Scientist: How does a small protein grip an exposed strand edge, whose backbone needs hydrogen-bond partners, beside helices that mix greasy and charged side chains? That is the problem on this YqgF/RNase H-like domain-containing protein from Katanobacteria.

The target sequence is: MAHILSLDLGTSHIGVAVYTDGGGTFSLNELAFDDKFQLVDKITTLIEEYSISVVVVGDMGKHKLPRLFNFVLQRLQDKTSVTVSIIPEHLSTKQVEKNNGSHSQAAVEILTDYLGSV

The starting minibinder is: NILIRVPPILLYHPEDEKGKKSKEVRTMTVEVIIPARSPEEVAEEIKEKLEGFIEDGMSMPKEQTIPLPDGSVVIARLKGKRVEVELRKKPQ

This is the structural model for those sequences.
Amino acid sequence: MAHILSLDLGTSHIGVAVYTDGGGTFSLNELAFDDKFQLVDKITTLIEEYSISVVVVGDMGKHKLPRLFNFVLQRLQDKTSVTVSIIPEHLSTKQVEKNNGSHSQAAVEILTDYLGSV
Amino acid sequence: NILIRVPPILLYHPEDEKGKKSKEVRTMTVEVIIPARSPEEVAEEIKEKLEGFIEDGMSMPKEQTIPLPDGSVVIARLKGKRVEVELRKKPQ
């Protein structure tokens, strides 16, 4: 089965979760970053570490992507062979924020929604 | 809930290691996941997603055809910064 990395893009912290064969779905520590190049390096390291073939990202409202997300998509296209899927941001993401949930918990919800779609 | 996978074609200018954008145009395909609704509603969602990408600095070909699981196709056409969609139902 494919190993899947999900990302919940925030302004300064990125939520992260992974699905692996045998490990199921689990969250990782949020990624803090100083600039977009550092962020891409951290994501690429996770892709290599977990042998990721699919990256899933939540659509962050108004059905458009922020400039940071466009940069990440472009770099993943240029430097990796992963498939990128964009899943609509649902009320569950909004509920996590209302319940003071972490970005990585939101990334778990995104990954769970994606897994339900396959 | 049934979700459909839509693979639009997007165009972008890659950035080099110094953050400078190239004059080269590259093609990206992403999978956009949309809740299954009427084909008309799916066509509208595709329009909104494409316009969002364009607003955020990407582009698309002047025309692209996006197949739907039911055999219909959505034809998306770039008109300036806006996108027009036409739904063509499958032949009988």

Colleague: All the structures and outcomes here are computed predictions, not measurements. The binder's third strand pairs with the target strand at Val84 and Ile86, while its second strand and a loop meet the target helix carrying Gln74 and Asp78.

Scientist: The first candidate has Tyr12→Arg in the binder's second strand and Glu48→His in its first helix. How does it fare?

Colleague: It is disfavored by the calculation. Tyr12 lies against target Gln74, Gln77 and Asp78, hydrogen-bonding to the last. Arginine makes a salt bridge there but loses Gln77, so charge may not replace a broad ring. His48 only grazes the target.

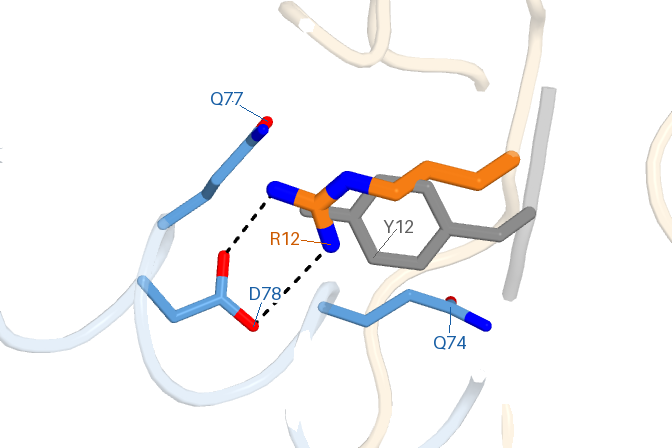
Binder Tyr12→Arg near target Gln74, Gln77 and Asp78, with the old side chain gray, the new one orange and target residues blue. Dashes in these pictures mark polar contacts in a single prediction; the description keeps to bonds found in a majority of the models.

Scientist: What about Glu48→Gln with Lys49→Glu, both in that helix?

Colleague: The predicted effect is negative. Position 48 makes no lasting contact either way, but Lys49's salt bridge to target Asp59 becomes a meeting of like charges. Repulsion may explain why the binder shifts and Tyr12 loses its contacts.

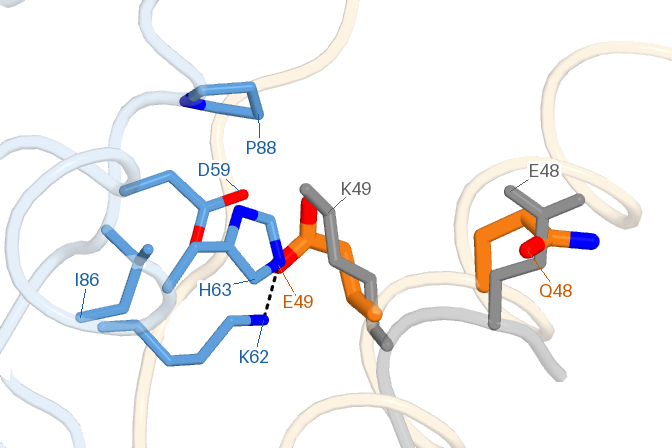
Binder Lys49→Glu and Glu48→Gln near target Asp59, Lys62 and His63.

Scientist: And Tyr12→Ala with Glu45→Met in the first helix?

Colleague: This pair is predicted to impair binding greatly. Alanine reaches only target Gln74, giving up Gln77 and the hydrogen bond to Asp78. Neither residue at 45 engages the target, so the missing ring is the likelier cause.

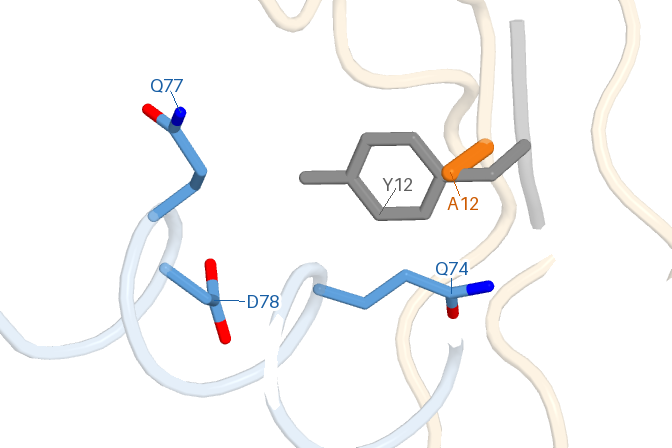
Binder Tyr12→Ala near target Gln74, Gln77 and Asp78.

Scientist: Next is Val30→Glu in the pairing strand, with Lys49→Tyr.

Colleague: The calculation strongly disfavors it and finds no reliable placement. Val30 normally rests on target Ile86, a greasy neighbor ill suited to a carboxylate, and tyrosine cannot form a salt bridge with Asp59. Either could be responsible.

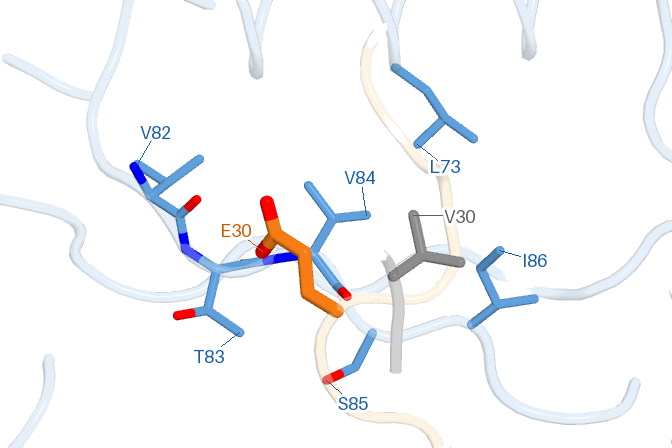
Binder Val30→Glu, overlaid on the earlier pose, near target Leu73, Val84 and Ile86.

Scientist: How about Asp16→Tyr in the loop and Ile33→Thr in the pairing strand?

Colleague: The predicted effect is strongly negative, with no trustworthy pose. Asp16 has a backbone hydrogen bond with target Arg75. Ile33 pairs with target Ile86 and nestles against Ile87 and Tyr114, a patch that smaller, polar threonine probably covers less well.

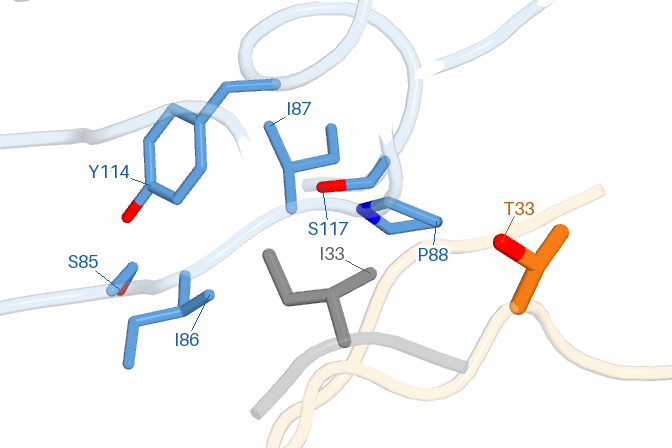
Binder Ile33→Thr, overlaid on the earlier pose, near target Ile87 and Tyr114.

Scientist: What of Leu3→Pro in the first strand, with Glu55→Ala in the first helix?

Colleague: Predicted binding is essentially unchanged. Proline touches target Ser117 as leucine does, and position 55 has no stable contact before or after. The starting design remains the reference.

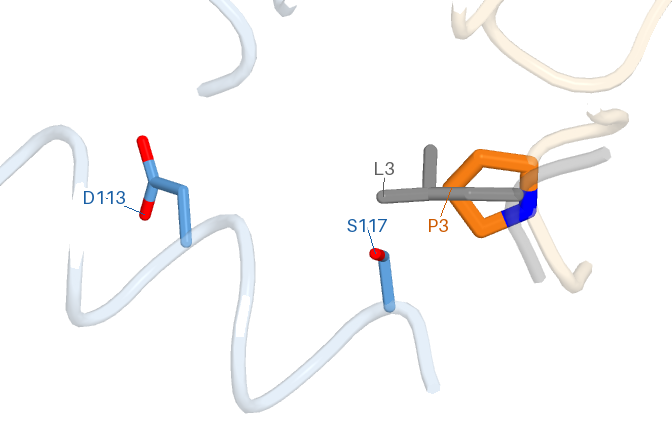
Binder Leu3→Pro near target Asp113 and Ser117.

Scientist: And Glu45→Gly with Ser72→Asp, in the binder's fifth strand?

Colleague: This candidate is favored by the calculation. Neither position holds on to the target before or after. Binder Arg5 newly leans on target Tyr114, but the contacts do not clearly explain the gain. Both edits carry forward in the best design so far.

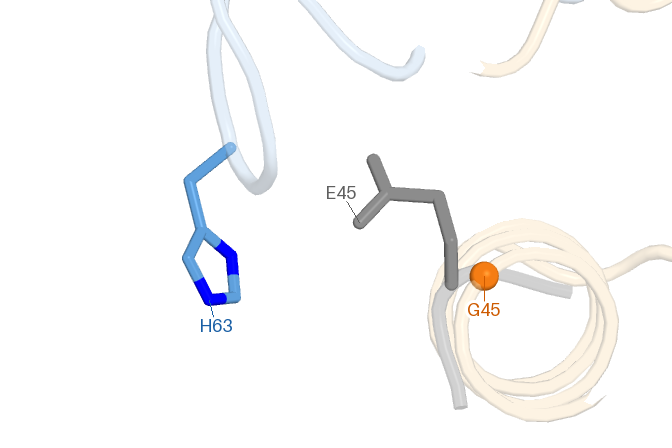
Binder Glu45→Gly near target His63.

Scientist: On that background, what do Pro14→Lys in the loop and Glu31→Leu in the pairing strand do?

Colleague: They are predicted to impair binding severely, leaving the pose uncertain. Pro14 merely brushes target Asp78, though it may stiffen the loop. Glu31 pairs with target Val84 and Ile86 through its backbone and hydrogen-bonds to Ser85, which leucine's side chain cannot do.

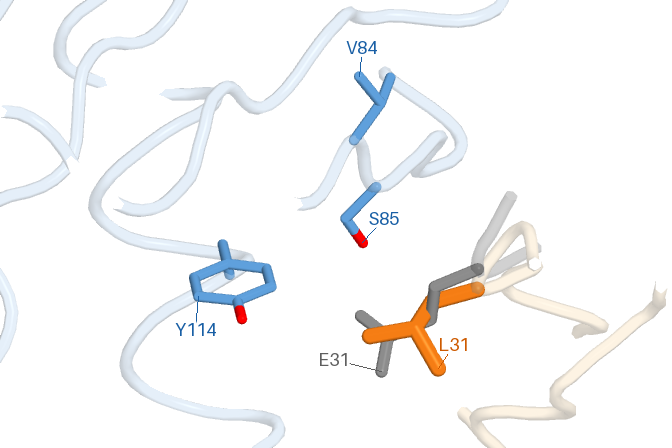
Binder Glu31→Leu, overlaid on the earlier pose, near target Val84, Ser85 and Tyr114.

Scientist: Then Thr27→Ala in the pairing strand, with Glu55→Lys?

Colleague: The calculation is indifferent. Either residue at 27 just skims target Gln77, and lysine gives up only faint contact with target Lys62 and His63. A new salt bridge from binder Glu17 to target Arg75 brings no net gain.

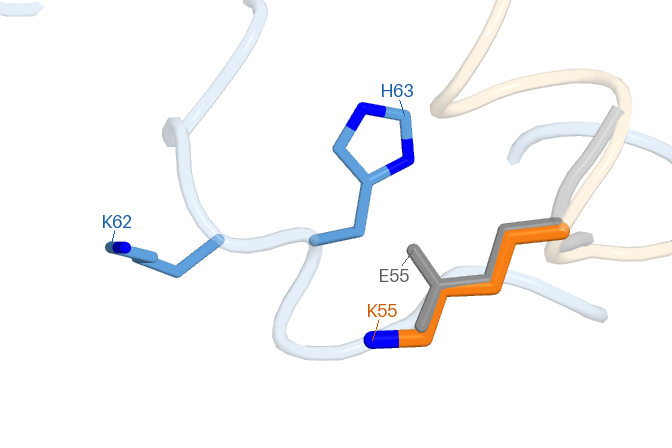
Binder Glu55→Lys near target Lys62 and His63.

Scientist: What if Glu31→Leu comes with Arg26→Tyr, in the same strand?

Colleague: The predicted effect is sharply negative. Leu31 keeps the backbone pairing but lacks the hydrogen bond to target Ser85, and Tyr26 forfeits the salt bridge to target Asp78. Both polar links go together, so their costs cannot be separated.

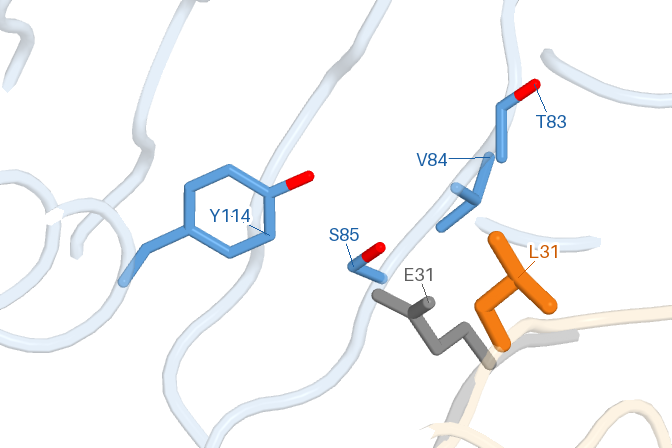
Binder Glu31→Leu near target Thr83, Val84 and Ser85.

Scientist: How do Leu3→His and Glu15→Lys, in the loop, compare?

Colleague: They are heavily disfavored by the calculation. His3 still touches target Ser117. Lys15 retains a backbone hydrogen bond with target Arg75 but loses glutamate's salt bridge to Lys36 and contact with Phe71. A positive charge plausibly suits these basic neighbors poorly.

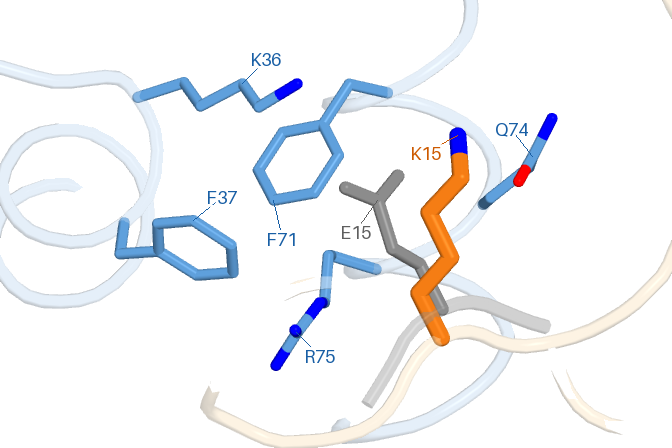
Binder Glu15→Lys near target Lys36, Phe71 and Arg75.

Scientist: And Asp16→Trp with Glu31→Tyr?

Colleague: Predicted binding suffers greatly. Trp16 loses the backbone link to target Arg75. Tyr31 stays paired and lies across target Thr83 and Ser85, but without the hydrogen bond to Ser85. Binder Tyr12 also loses its hold, so the disturbance spreads.

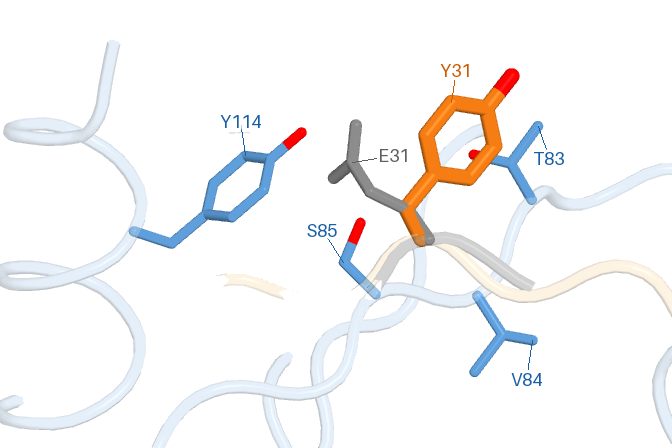
Binder Glu31→Tyr near target Thr83, Val84 and Ser85.

Scientist: What happens with Glu17→Gln in the loop and Glu31→Pro?

Colleague: The predicted effect is very negative, and no dependable pose emerges. Glu17 only grazes target Phe37 and Arg75. Proline lacks the backbone NH used in strand pairing, making it the stronger suspect.

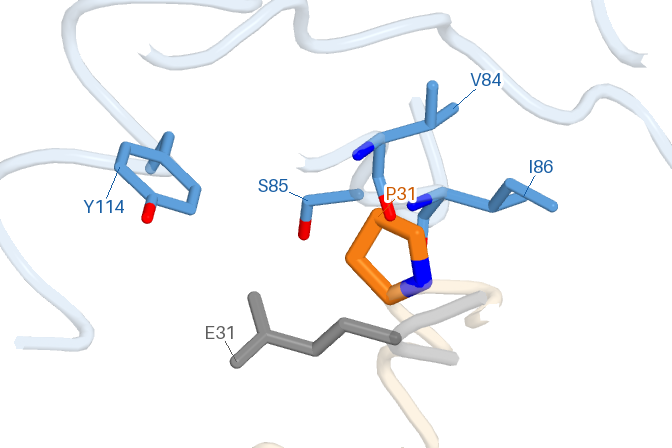
Binder Glu31→Pro, overlaid on the earlier pose, near target Val84, Ser85 and Ile86.

Scientist: And His13→Ile in the second strand, with Glu31→Lys?

Colleague: The calculation disfavors this one. Position 13 stays in light contact with target Gln74. Lys31 preserves the pairing and rests on target Thr83 and Ser85, yet the hydrogen bond to Ser85 is again missing, which may be the cost.

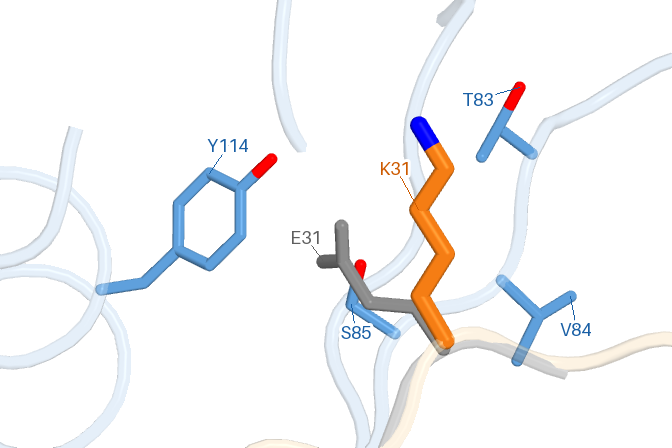
Binder Glu31→Lys near target Thr83, Val84 and Ser85.

Scientist: What about Met28→Glu and Ile33→Asn, both in the pairing strand?

Colleague: They are predicted to impair binding substantially, with no convincing placement. Met28 normally covers target Leu73, Gln74 and Gln77, while Ile33 covers Ile87, Pro88 and Tyr114. Polar replacements probably pay to shed water without restoring that hydrophobic contact.

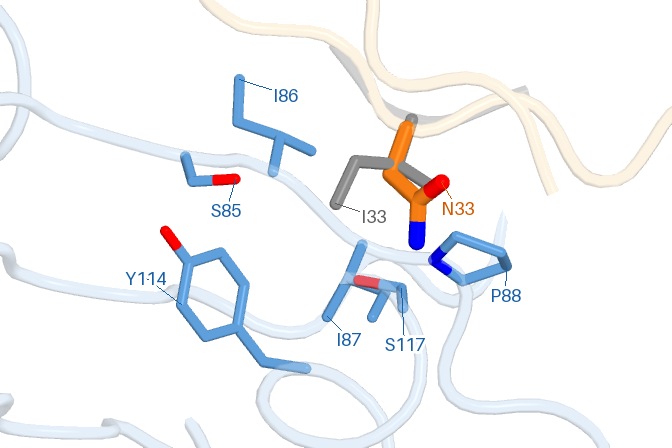
Binder Ile33→Asn, overlaid on the earlier pose, near target Ile87, Pro88 and Tyr114.

Scientist: How does Gly19→Tyr in the loop fare with Glu31→Gly?

Colleague: Its predicted effect is negative. Position 19 trades a glancing contact with target Phe37 for one with Gln74. Gly31 keeps the backbone pairing but has no side chain for target Ser85. The binder shifts, and Tyr12 loses its contacts.

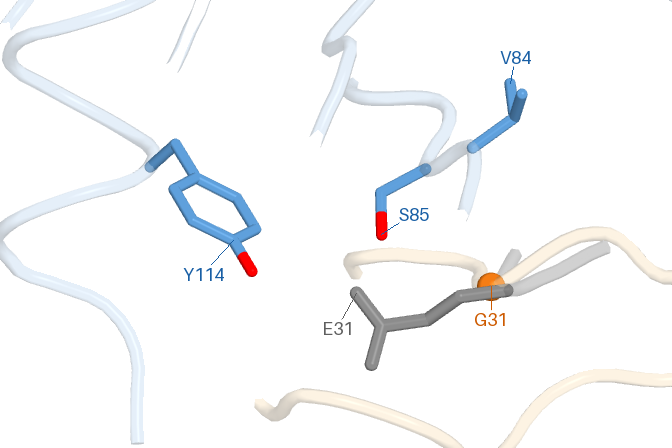
Binder Glu31→Gly near target Val84, Ser85 and Tyr114.

Scientist: And Ile4→Trp in the first strand, with Thr27→Ser?

Colleague: This candidate is predicted to improve binding. Where Thr27 skims target Gln77, Ser27 makes a backbone hydrogen bond with Gln74. Position 4 stays off the target. Binder His13 settles against target Asn70 and Phe71, and Arg5 hydrogen-bonds to Tyr114, while Tyr12 leaves Gln74 and Gln77. That rearrangement may explain the gain, though neither edit is isolated. Both join the best design so far.

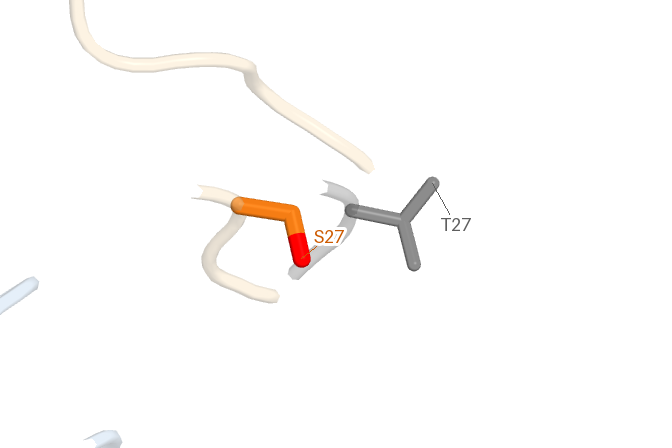
Binder Thr27→Ser, with no target residue close enough to be drawn.

Scientist: From there, what of Arg37→Lys in a binder loop, with Glu55→Lys?

Colleague: The predicted effect is neutral. Position 37 stays clear of the target. Position 55 exchanges a hydrogen bond to target His63 for a backbone one with Arg67, perhaps an even trade, although Arg5 also loses its bond to target Tyr114.

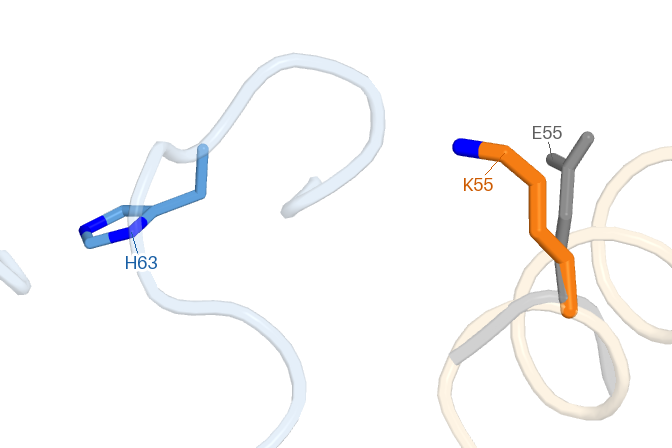
Binder Glu55→Lys near target His63.

Scientist: And Lys49→Glu with Met58→Gly, in the loop after the first helix?

Colleague: The pair is disfavored by the calculation. Glu49 again puts like charge beside target Asp59 in place of a salt bridge, and Gly58 abandons methionine's contact with target Asn70. Both plausibly contribute.

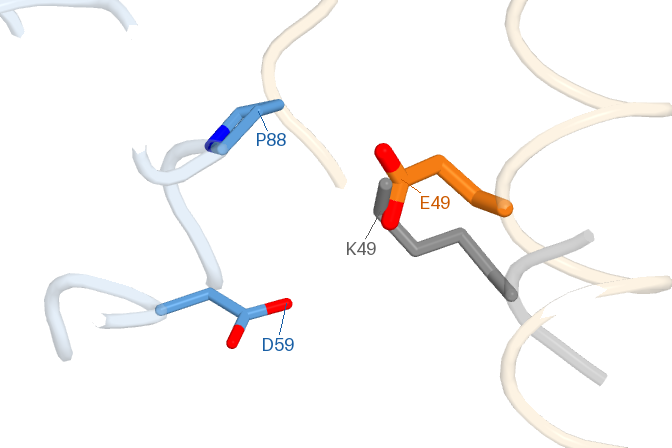
Binder Lys49→Glu near target Asp59 and Pro88.

Scientist: Which design is best overall?

Colleague: The one carrying Ile4→Trp, Thr27→Ser, Glu45→Gly and Ser72→Asp. The calculation favors it greatly over the start and is confident of its interface.

Its sequence is: NILWRVPPILLYHPEDEKGKKSKEVRSMTVEVIIPARSPEEVAEGIKEKLEGFIEDGMSMPKEQTIPLPDGDVVIARLKGKRVEVELRKKPQ

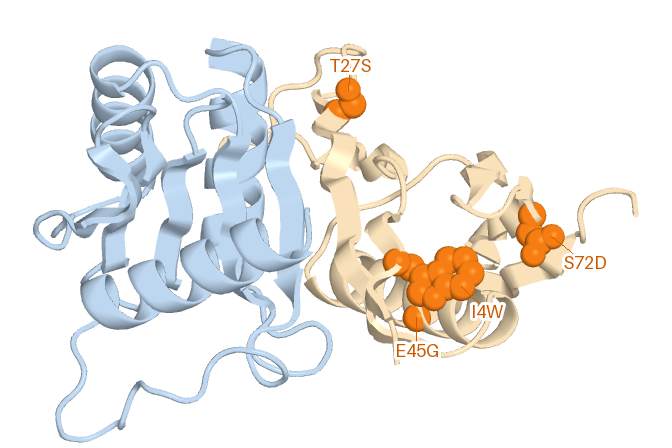
The final complex, with the target pale blue, the binder pale orange and side chains that differ from the start as orange spheres.

Scientist: So what does this target want from a binder?

Colleague: The predictions favor a strand paired with target Val84 and Ile86, bearing hydrophobic side chains: binder Met28 on target Leu73, Val30 on Ile86, and Ile33 on Ile87, Pro88 and Tyr114. Between them, binder Glu31 hydrogen-bonds to target Ser85, and every candidate replacing it is disfavored.

Around that core, they favor positive binder residues facing target acids, Lys49 at Asp59 and Arg26 at Asp78, with binder His13, Phe53 and Met58 gathered around target Asn70. Binder position 55 appears tolerant.

They argue against polar replacements at binder positions 28, 30 and 33, proline at 31, and charge reversal at 15 or 49. Keeping Tyr12 and avoiding bulky rings at 16 also look prudent, though that evidence comes from the earlier arrangement. Since the edits come in pairs, each single-position preference remains an inference.